The target is a ribbon-helix-helix protein of the CopG family from Cyanophyceae.

Target sequence: MKLETQINFRTSSEIKEEIEKIANNRGVRPSQLLNEIVADFVKRQGNQKSEKPNLEKVYEMLSLQGQRLELLEKQQQEMAKKSVA

Starting antibody Fv, numbered sequentially along each chain: VH: DVQLQESGPSLVKPSQTLSLTCSVTGDSITNNFWSWIRKFPGNRLEYMGYVGFAGTTLYNPSLKSRISITRDTSKNQYYLDLNSVTTEDTATYYCANGAFAYWGQGTLVTVSA VL: DIVLTQSPATLSVTPGNSVSLSCRASQSVEKQLHWYQQKSHESPRLLIKFVSKRESGIPSRFSGSGSGTDFTLSINSVETEDFGMYFCQQRFSDFQTFGGGTKLEIK

Co-folded model of the target and the binder:
């Protein structure tokens, strides 16, 4: 897909540094990582018109953005054992 | 640990579509970026492109509209389709994660009449 | 396209000696330069990321240096298991590229 337009915004130095670390760990540029995060968010806005949100979907979305670190993965697995997944 | 395994035909005729599968275990394909790379007989590596965790793709400009990288999250697999192949597409094809810390074993695909 | 030029194309060395492999970029890639090893019949293996950071499990005899357009992979006291192909890769531009490779072979 061609990326032919641009969105600009200001953020804190702490958020910028964290995004750079995550992008490096994923082997992409910060802009590629951010575009993927935003694309996922936009996609989920369309899906919300046809699906009910629930804890599993929110948890999965946080995982996709690298926020479901080691601690939350354990919680997800325990929830699946209790059939709450 | 994350493991990647390529599968598909080892022989493809010119003008046909080369189709490969990468099966991923030990991680969900919705958690990362996933790449295809190929090595030509002269030991030259070529990055082919990726699919991201939201399904966005990046393709090598030299492959233009011939390449498609797709995924099936229910099977934890992602795919390479390369259209209209010629003998110049003969190579060993690798799948890898975005940081290239994990690679498949590679599969040789020969394009021959 | 950012072109990475590796030299020499082939480097013959006696085990125990030290070598340096060169990678030059057609424009600055800052520190987005990575090194890979590929032995015969194996998949590529990440050695050095971001110019100088060794990947986990990589022996300390491998080191990287440089910045901008000129980069070097150094191998101190080459061992027999080190023979094979070495590639550099840039991830600075929107589209990644690899160098042409240097073959390290026994003298």

All structures and binding effects here are computed predictions, not laboratory measurements.

The first mutant changes VH N to I at position 32 and A to M at 99. N32 grazes target R26, and A99 grazes target N25, R26 and G27. With these substitutions, the binder is predicted to grip worse. No reliable pose emerges, though two larger, greasy side chains may suit this polar patch poorly.

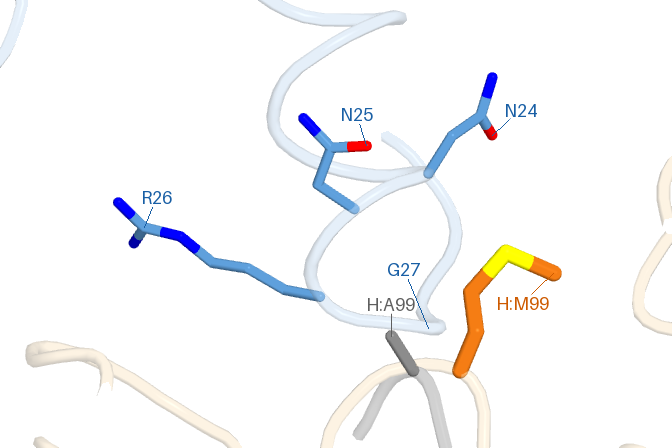
VH A to M at 99 near target N24 to G27, with the old side chain gray, the new one orange and the target blue. In every panel, a dashed line is a polar contact in that particular model; the description keeps to bonds found in a majority of the models.

Next come VH G to S at 52, VL F to M at 50 and VL D to E at 94. G52 brushes target E36, F50 rests against target N24, and D94 has a backbone hydrogen bond with target Q32. Predicted affinity falls sharply. The model cannot place the binder confidently, so the cause stays open.

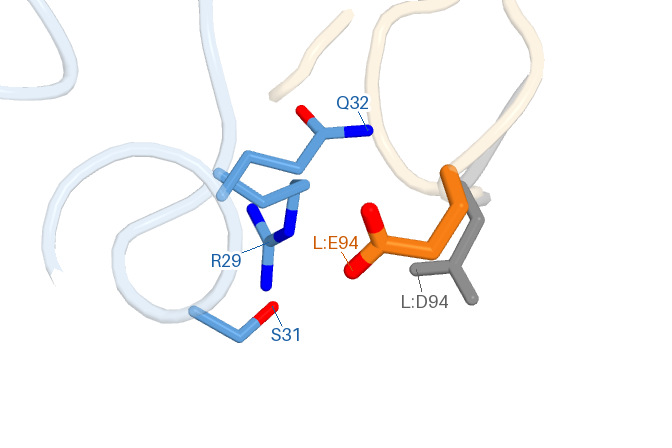
VL D to E at 94, overlaid on the earlier pose, with target R29, S31 and Q32.

Now take VH L to F at 58 and VL F to N at 92. L58 skims target Q32, while F92 has a backbone hydrogen bond with target R29. The computed effect is favorable, making this the baseline. Both new residues touch only lightly, but VL R91 gains hydrogen bonds with target G27 and R29, and VH Y50 meets target V28. The benefit may come from neighbors settling against this target loop.

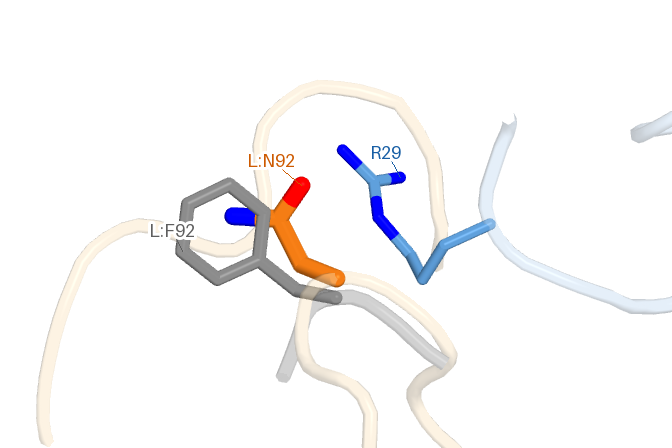
VL F to N at 92 beside target R29.

The next mutant combines VH F to L at 33, VH F to G at 58 and VL S to V at 93. F33 nestles among target R26, V28, L33 and E36, while F58 and S93 graze target Q32 and R29, respectively. Per the model, binding drops far below the baseline. There is no dependable pose, but losing the well-connected ring at VH 33 is a plausible cause.

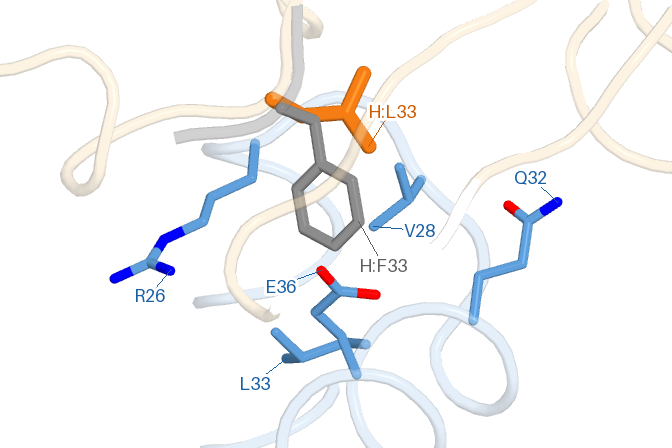
VH F to L at 33, overlaid on the earlier pose, with target R26, V28, L33 and E36.

Another changes VH F to W at 33, at that same cluster, and VH T to R at 56. T56 lies against target M1 and E36, hydrogen bonding to E36 through both backbone and side chain. With these in place, predicted binding falls steeply, and the pose is uncertain. Arginine might seem a natural partner for glutamate, but it cannot reproduce threonine's short-range geometry, and tryptophan may fit differently too.

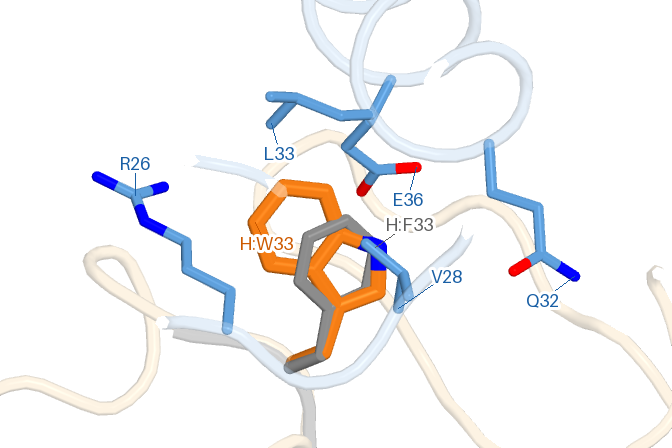
VH F to W at 33, overlaid on the earlier pose, with target R26, V28, L33 and E36.

In VL, S goes to V at 93 and D to N at 94. S93 brushes target R29, and D94 leans on target Q32 with a backbone hydrogen bond. Binding-wise, this mutant is predicted to be badly impaired, with no trustworthy pose. Asparagine keeps aspartate's shape but not its charge, which could matter near target R29, although the valine may be responsible instead.

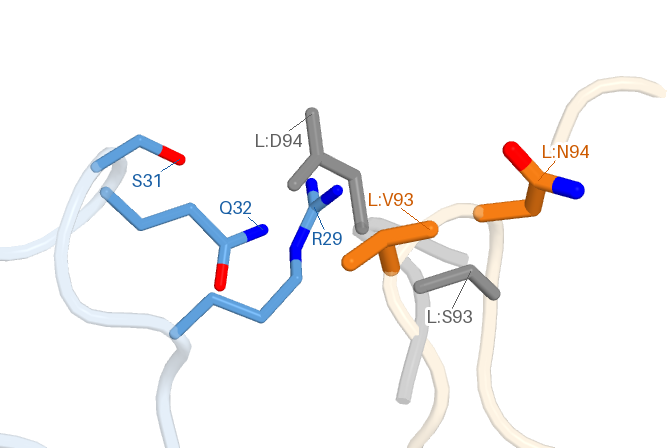
VL S to V at 93 and D to N at 94, with target R29, S31 and Q32.

Next are VH A to N at 54, VL F to T at 50 and VL R to E at 91. A54 sits against target E36 and D40, its backbone bonded to E36. F50 covers target N24, and R91 lies along target G27 to R29 with two hydrogen bonds. The modelled grip is much worse, and no clear pose forms. Three contact sites change at once, one by charge reversal, so none can be singled out.

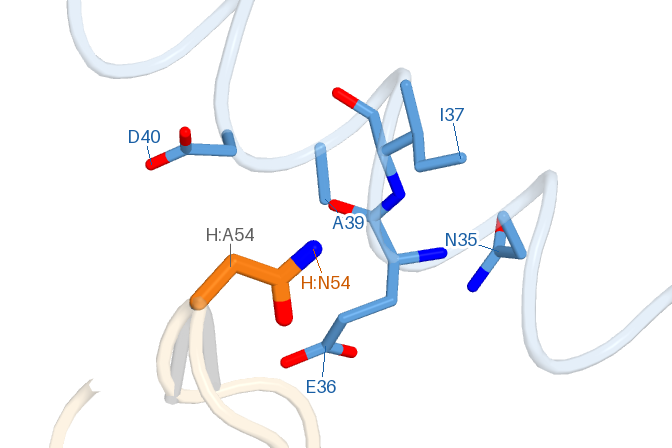
VH A to N at 54, overlaid on the earlier pose, with target E36, A39 and D40.

Three VH substitutions follow: N to K at 31, N to D at 32 and G to T at 98. All three old residues graze target R26, and G98 also target G27. Predicted affinity rises, and this becomes the baseline. K31 makes a backbone hydrogen bond with target R26, T98 reaches target V28, and VH A99 now presses against R26. VH Y50 loses target V28, and VL Q96 its bond to target G27. Closer packing around R26 may outweigh those losses, perhaps helped by D32's negative charge.

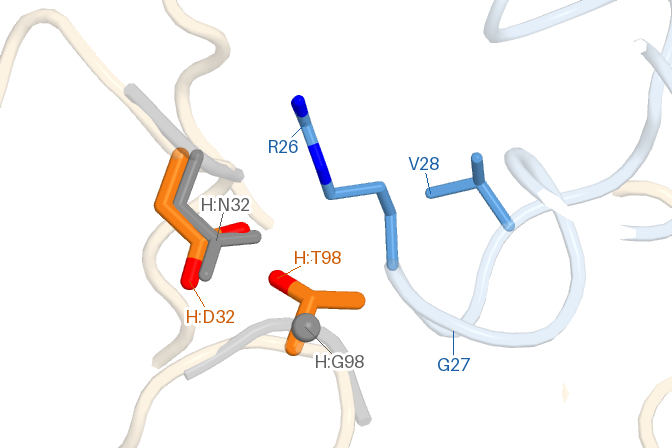
VH G to T at 98 and N to D at 32, with target R26, G27 and V28.

The next mutant changes VH K to S at 31, where the backbone bonds to target R26, and returns VH T to G at 98, beside target R26 to V28. The computed effect is unfavorable. S31 keeps the backbone bond, but G98 no longer reaches target V28, and VH A99 stops packing against R26. Threonine may help position its neighbor.

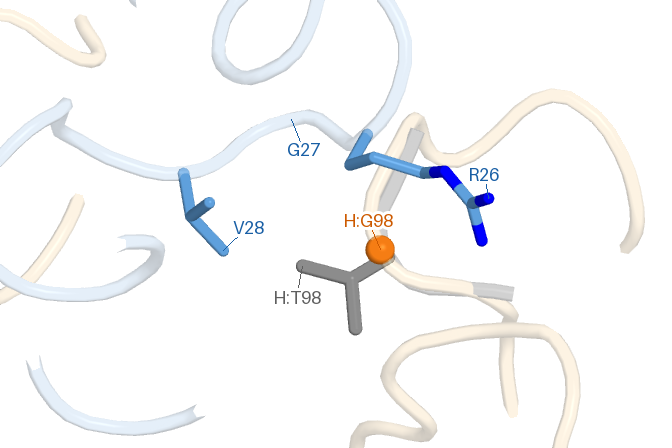
VH T to G at 98 alongside target R26, G27 and V28.

Now VH takes T to I at 56, T to G at 57 and F to L at 58. T56 bonds twice to target E36 and contacts target M1, while T57 skims M1 and F58 skims target Q32. Per the model, binding moves downward. I56 rests on target N35 and E36, but both hydrogen bonds vanish, as does the one from VH G55 to E36. Hydrophobic contact seems a poor replacement for hydrogen bonds around this carboxylate.

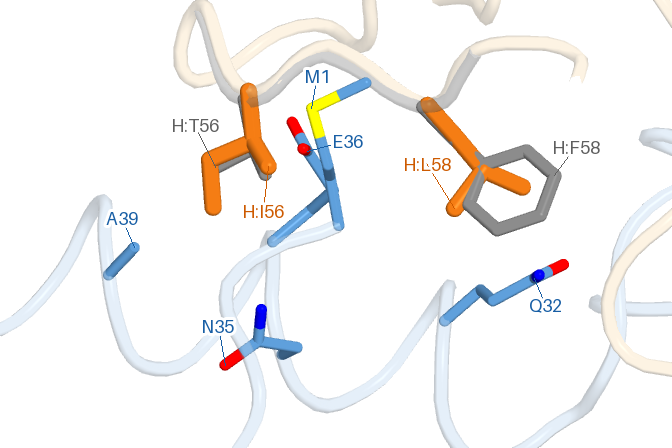
VH T to I at 56 and F to L at 58, with the old binder overlaid on the new pose, near target Q32, N35 and E36.

Consider VH A to K at 54, VH T to L at 98 and VL Q to W at 32. A54 fits against target E36 and D40, with backbone bonds to target E36 and K43. T98 brushes target R26 to V28, and VL Q32 hydrogen bonds to target N24. With these in place, predicted binding plunges, leaving no reliable pose. All three replacements are bulkier, so crowding could outweigh any attraction between lysine and the target's acids.

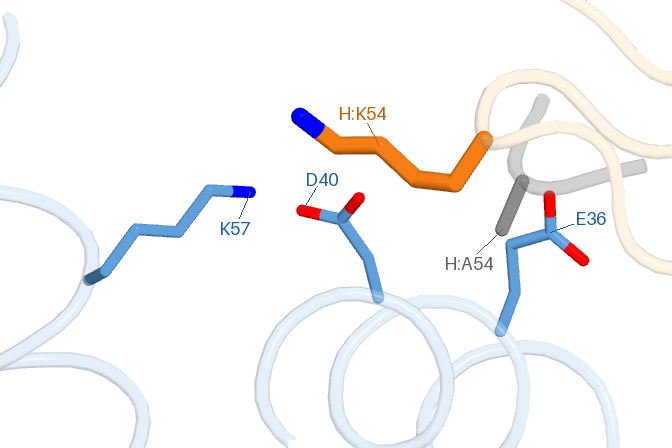
VH A to K at 54 with target E36, D40 and K57.

Another mutant pairs VH A to V at 54, against target E36 and D40, with VL D to M at 94, against target Q32. Its predicted binding is severely impaired. V54 retains the E36 and D40 contacts but loses the bond to target K43, while M94 keeps target Q32 and adds target L3. Elsewhere, VH F53 loses target I37, and VL R91 loses both hydrogen bonds. Extra bulk may shift the binder at its neighbors' expense.

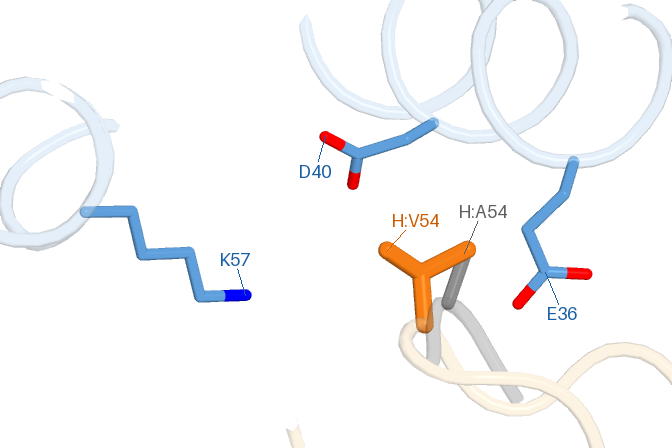
VH A to V at 54, with the old binder overlaid on the new pose, near target E36, D40 and K57.

Next come VH Y to S at 50, VH F to L at 53 and VL N to I at 92. Y50 lies on target Q32, F53 covers target L33, E36 and I37, and N92 grazes target R29. The binder is expected to grip far worse. Its pose is unresolved, but removing two rings probably strips away much of the packing against the target helix.

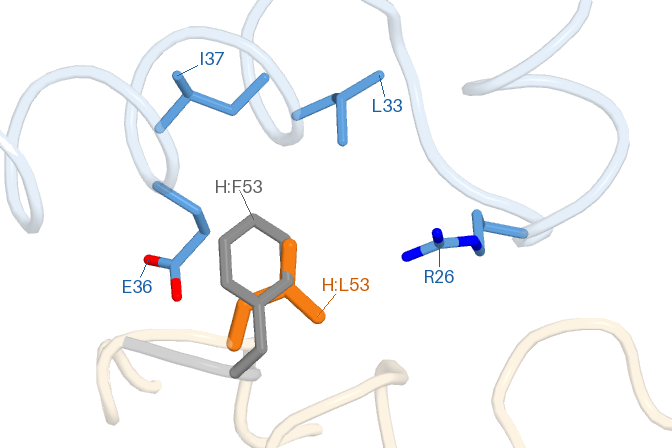
VH F to L at 53 with target R26, L33, E36 and I37.

Then VH F goes to Y at 33, among target R26, V28, L33 and E36, and VL V to A at 51, which has no lasting target contact. Predicted affinity falls. Y33 keeps three partners but loses target L33, suggesting that a hydroxyl is unwelcome beside this hydrophobic residue. An indirect effect of the VL substitution remains possible.

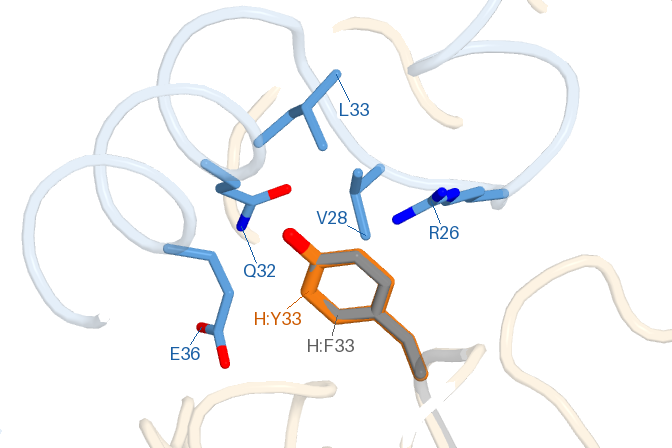
VH F to Y at 33 with target R26, V28, L33 and E36.

Two reversions in VH follow: F to L at 58, near target Q32, and T to G at 98, near target R26 to V28. The modelled effect is unfavorable. L58 still skims Q32, but G98 loses V28, and VH A99 loses its packing and backbone bond with R26. That packing disappears in both mutants that restore glycine, supporting a positioning role for threonine.

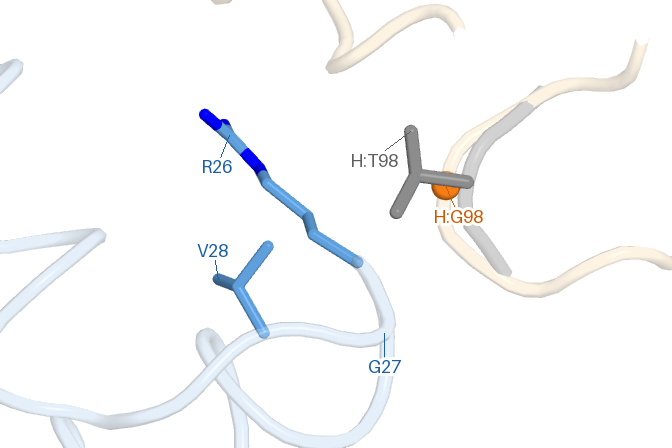
VH T to G at 98 next to target R26, G27 and V28.

The next mutant changes VH F to L at 100, VL K to E at 53 and VL F to L at 95. None of these residues steadily touches the target. Per the model, binding moves upward, and all three enter the baseline. The new residues make no steady contact either, though the hydrogen bond to the backbone of target G27 passes from VL R91 to VL Q96. The contacts do not explain the gain.

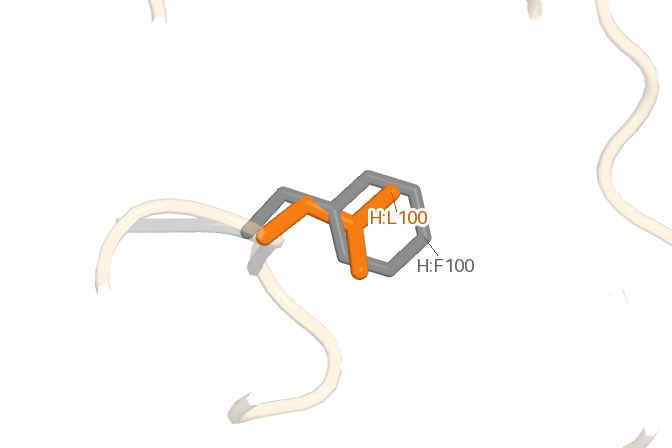
VH F to L at 100, with no target residue close enough to draw.

Now take VH T to S at 98, beside target R26 to V28, and VL D to Q at 94, against target Q32. With these in place, predicted binding falls heavily. Yet S98 keeps its light contacts, and Q94 retains Q32 while adding a hydrogen bond to target S31. Contacts offer no explanation, although every mutant replacing VL D94 has lost badly.

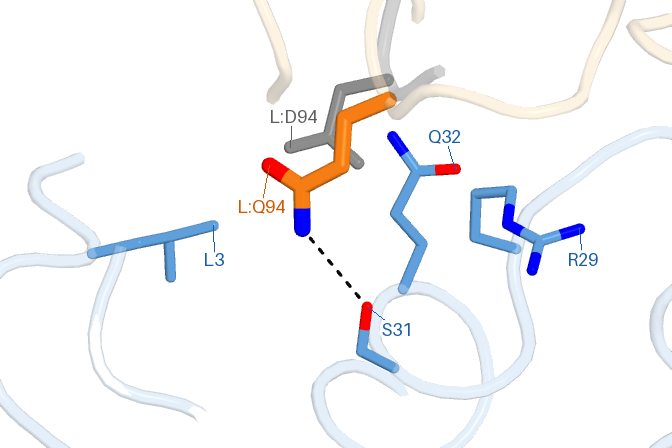
VL D to Q at 94 with target L3, R29, S31 and Q32.

In VH, D goes to P at 32 and F to V at 33. D32 grazes target R26, and F33 sits among target R26, V28, L33 and E36. Binding-wise, the mutant is predicted to be greatly impaired, with no credible pose. Valine probably cannot span the ring's contacts, and proline may distort the loop.

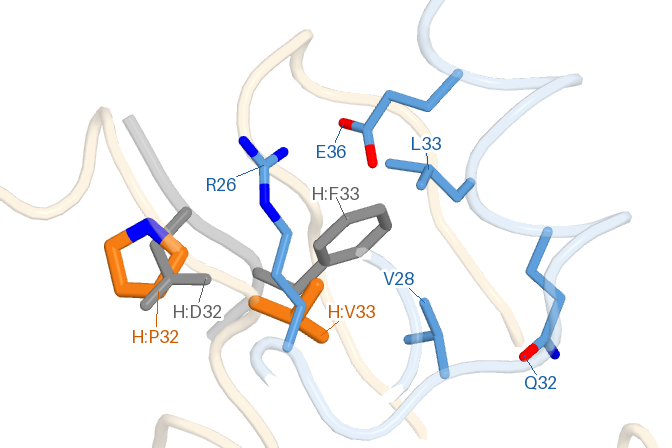
VH D to P at 32 and F to V at 33, with target R26, V28, L33 and E36.

The best design carries VH K31, D32, F58, T98 and L100 with VL E53, N92 and L95. Its predicted binding is far better than the start's, and its modelled interface is moderately confident.

Final sequence: VH: DVQLQESGPSLVKPSQTLSLTCSVTGDSITKDFWSWIRKFPGNRLEYMGYVGFAGTTFYNPSLKSRISITRDTSKNQYYLDLNSVTTEDTATYYCANTALAYWGQGTLVTVSA VL: DIVLTQSPATLSVTPGNSVSLSCRASQSVEKQLHWYQQKSHESPRLLIKFVSERESGIPSRFSGSGSGTDFTLSINSVETEDFGMYFCQQRNSDLQTFGGGTKLEIK

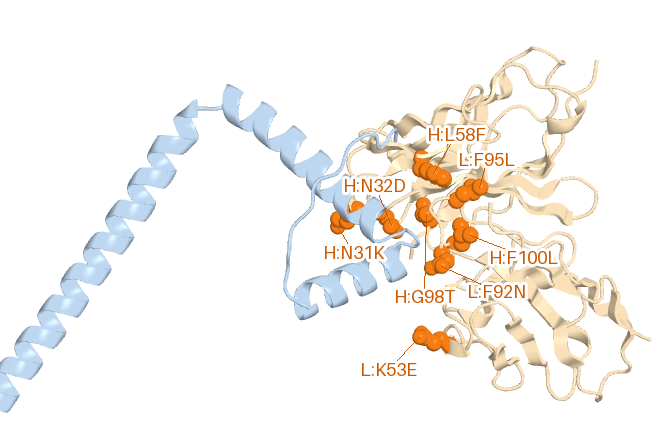
The final complex, with the target pale blue, the binder pale orange and the changed side chains as orange spheres.

The predictions favor an aromatic core against the target's helix and adjoining loop: plain phenylalanine at VH 33 for target R26, V28, L33 and E36, another at VH 53 for target L33 and I37, and tyrosine at VH 50 for target V28 and Q32. Target E36 wants hydrogen bonds from the VH 53 to 56 backbone, with a small alanine at 54 and threonine's hydroxyl at 56.

Around target R26, the predictions favor threonine at VH 98 next to a small VH A99. They also favor keeping VL Q32 and F50 at target N24, VL R91 and Q96 along target G27 to R29, and an aspartate at VL 94 against target Q32.

Substitutions always come in groups, so these preferences are inferences. The pattern argues against replacing the core rings, enlarging VH 54, or putting long positive side chains near target E36 simply to complement its charge. The predicted gains come from leaving that core intact and adjusting its surroundings.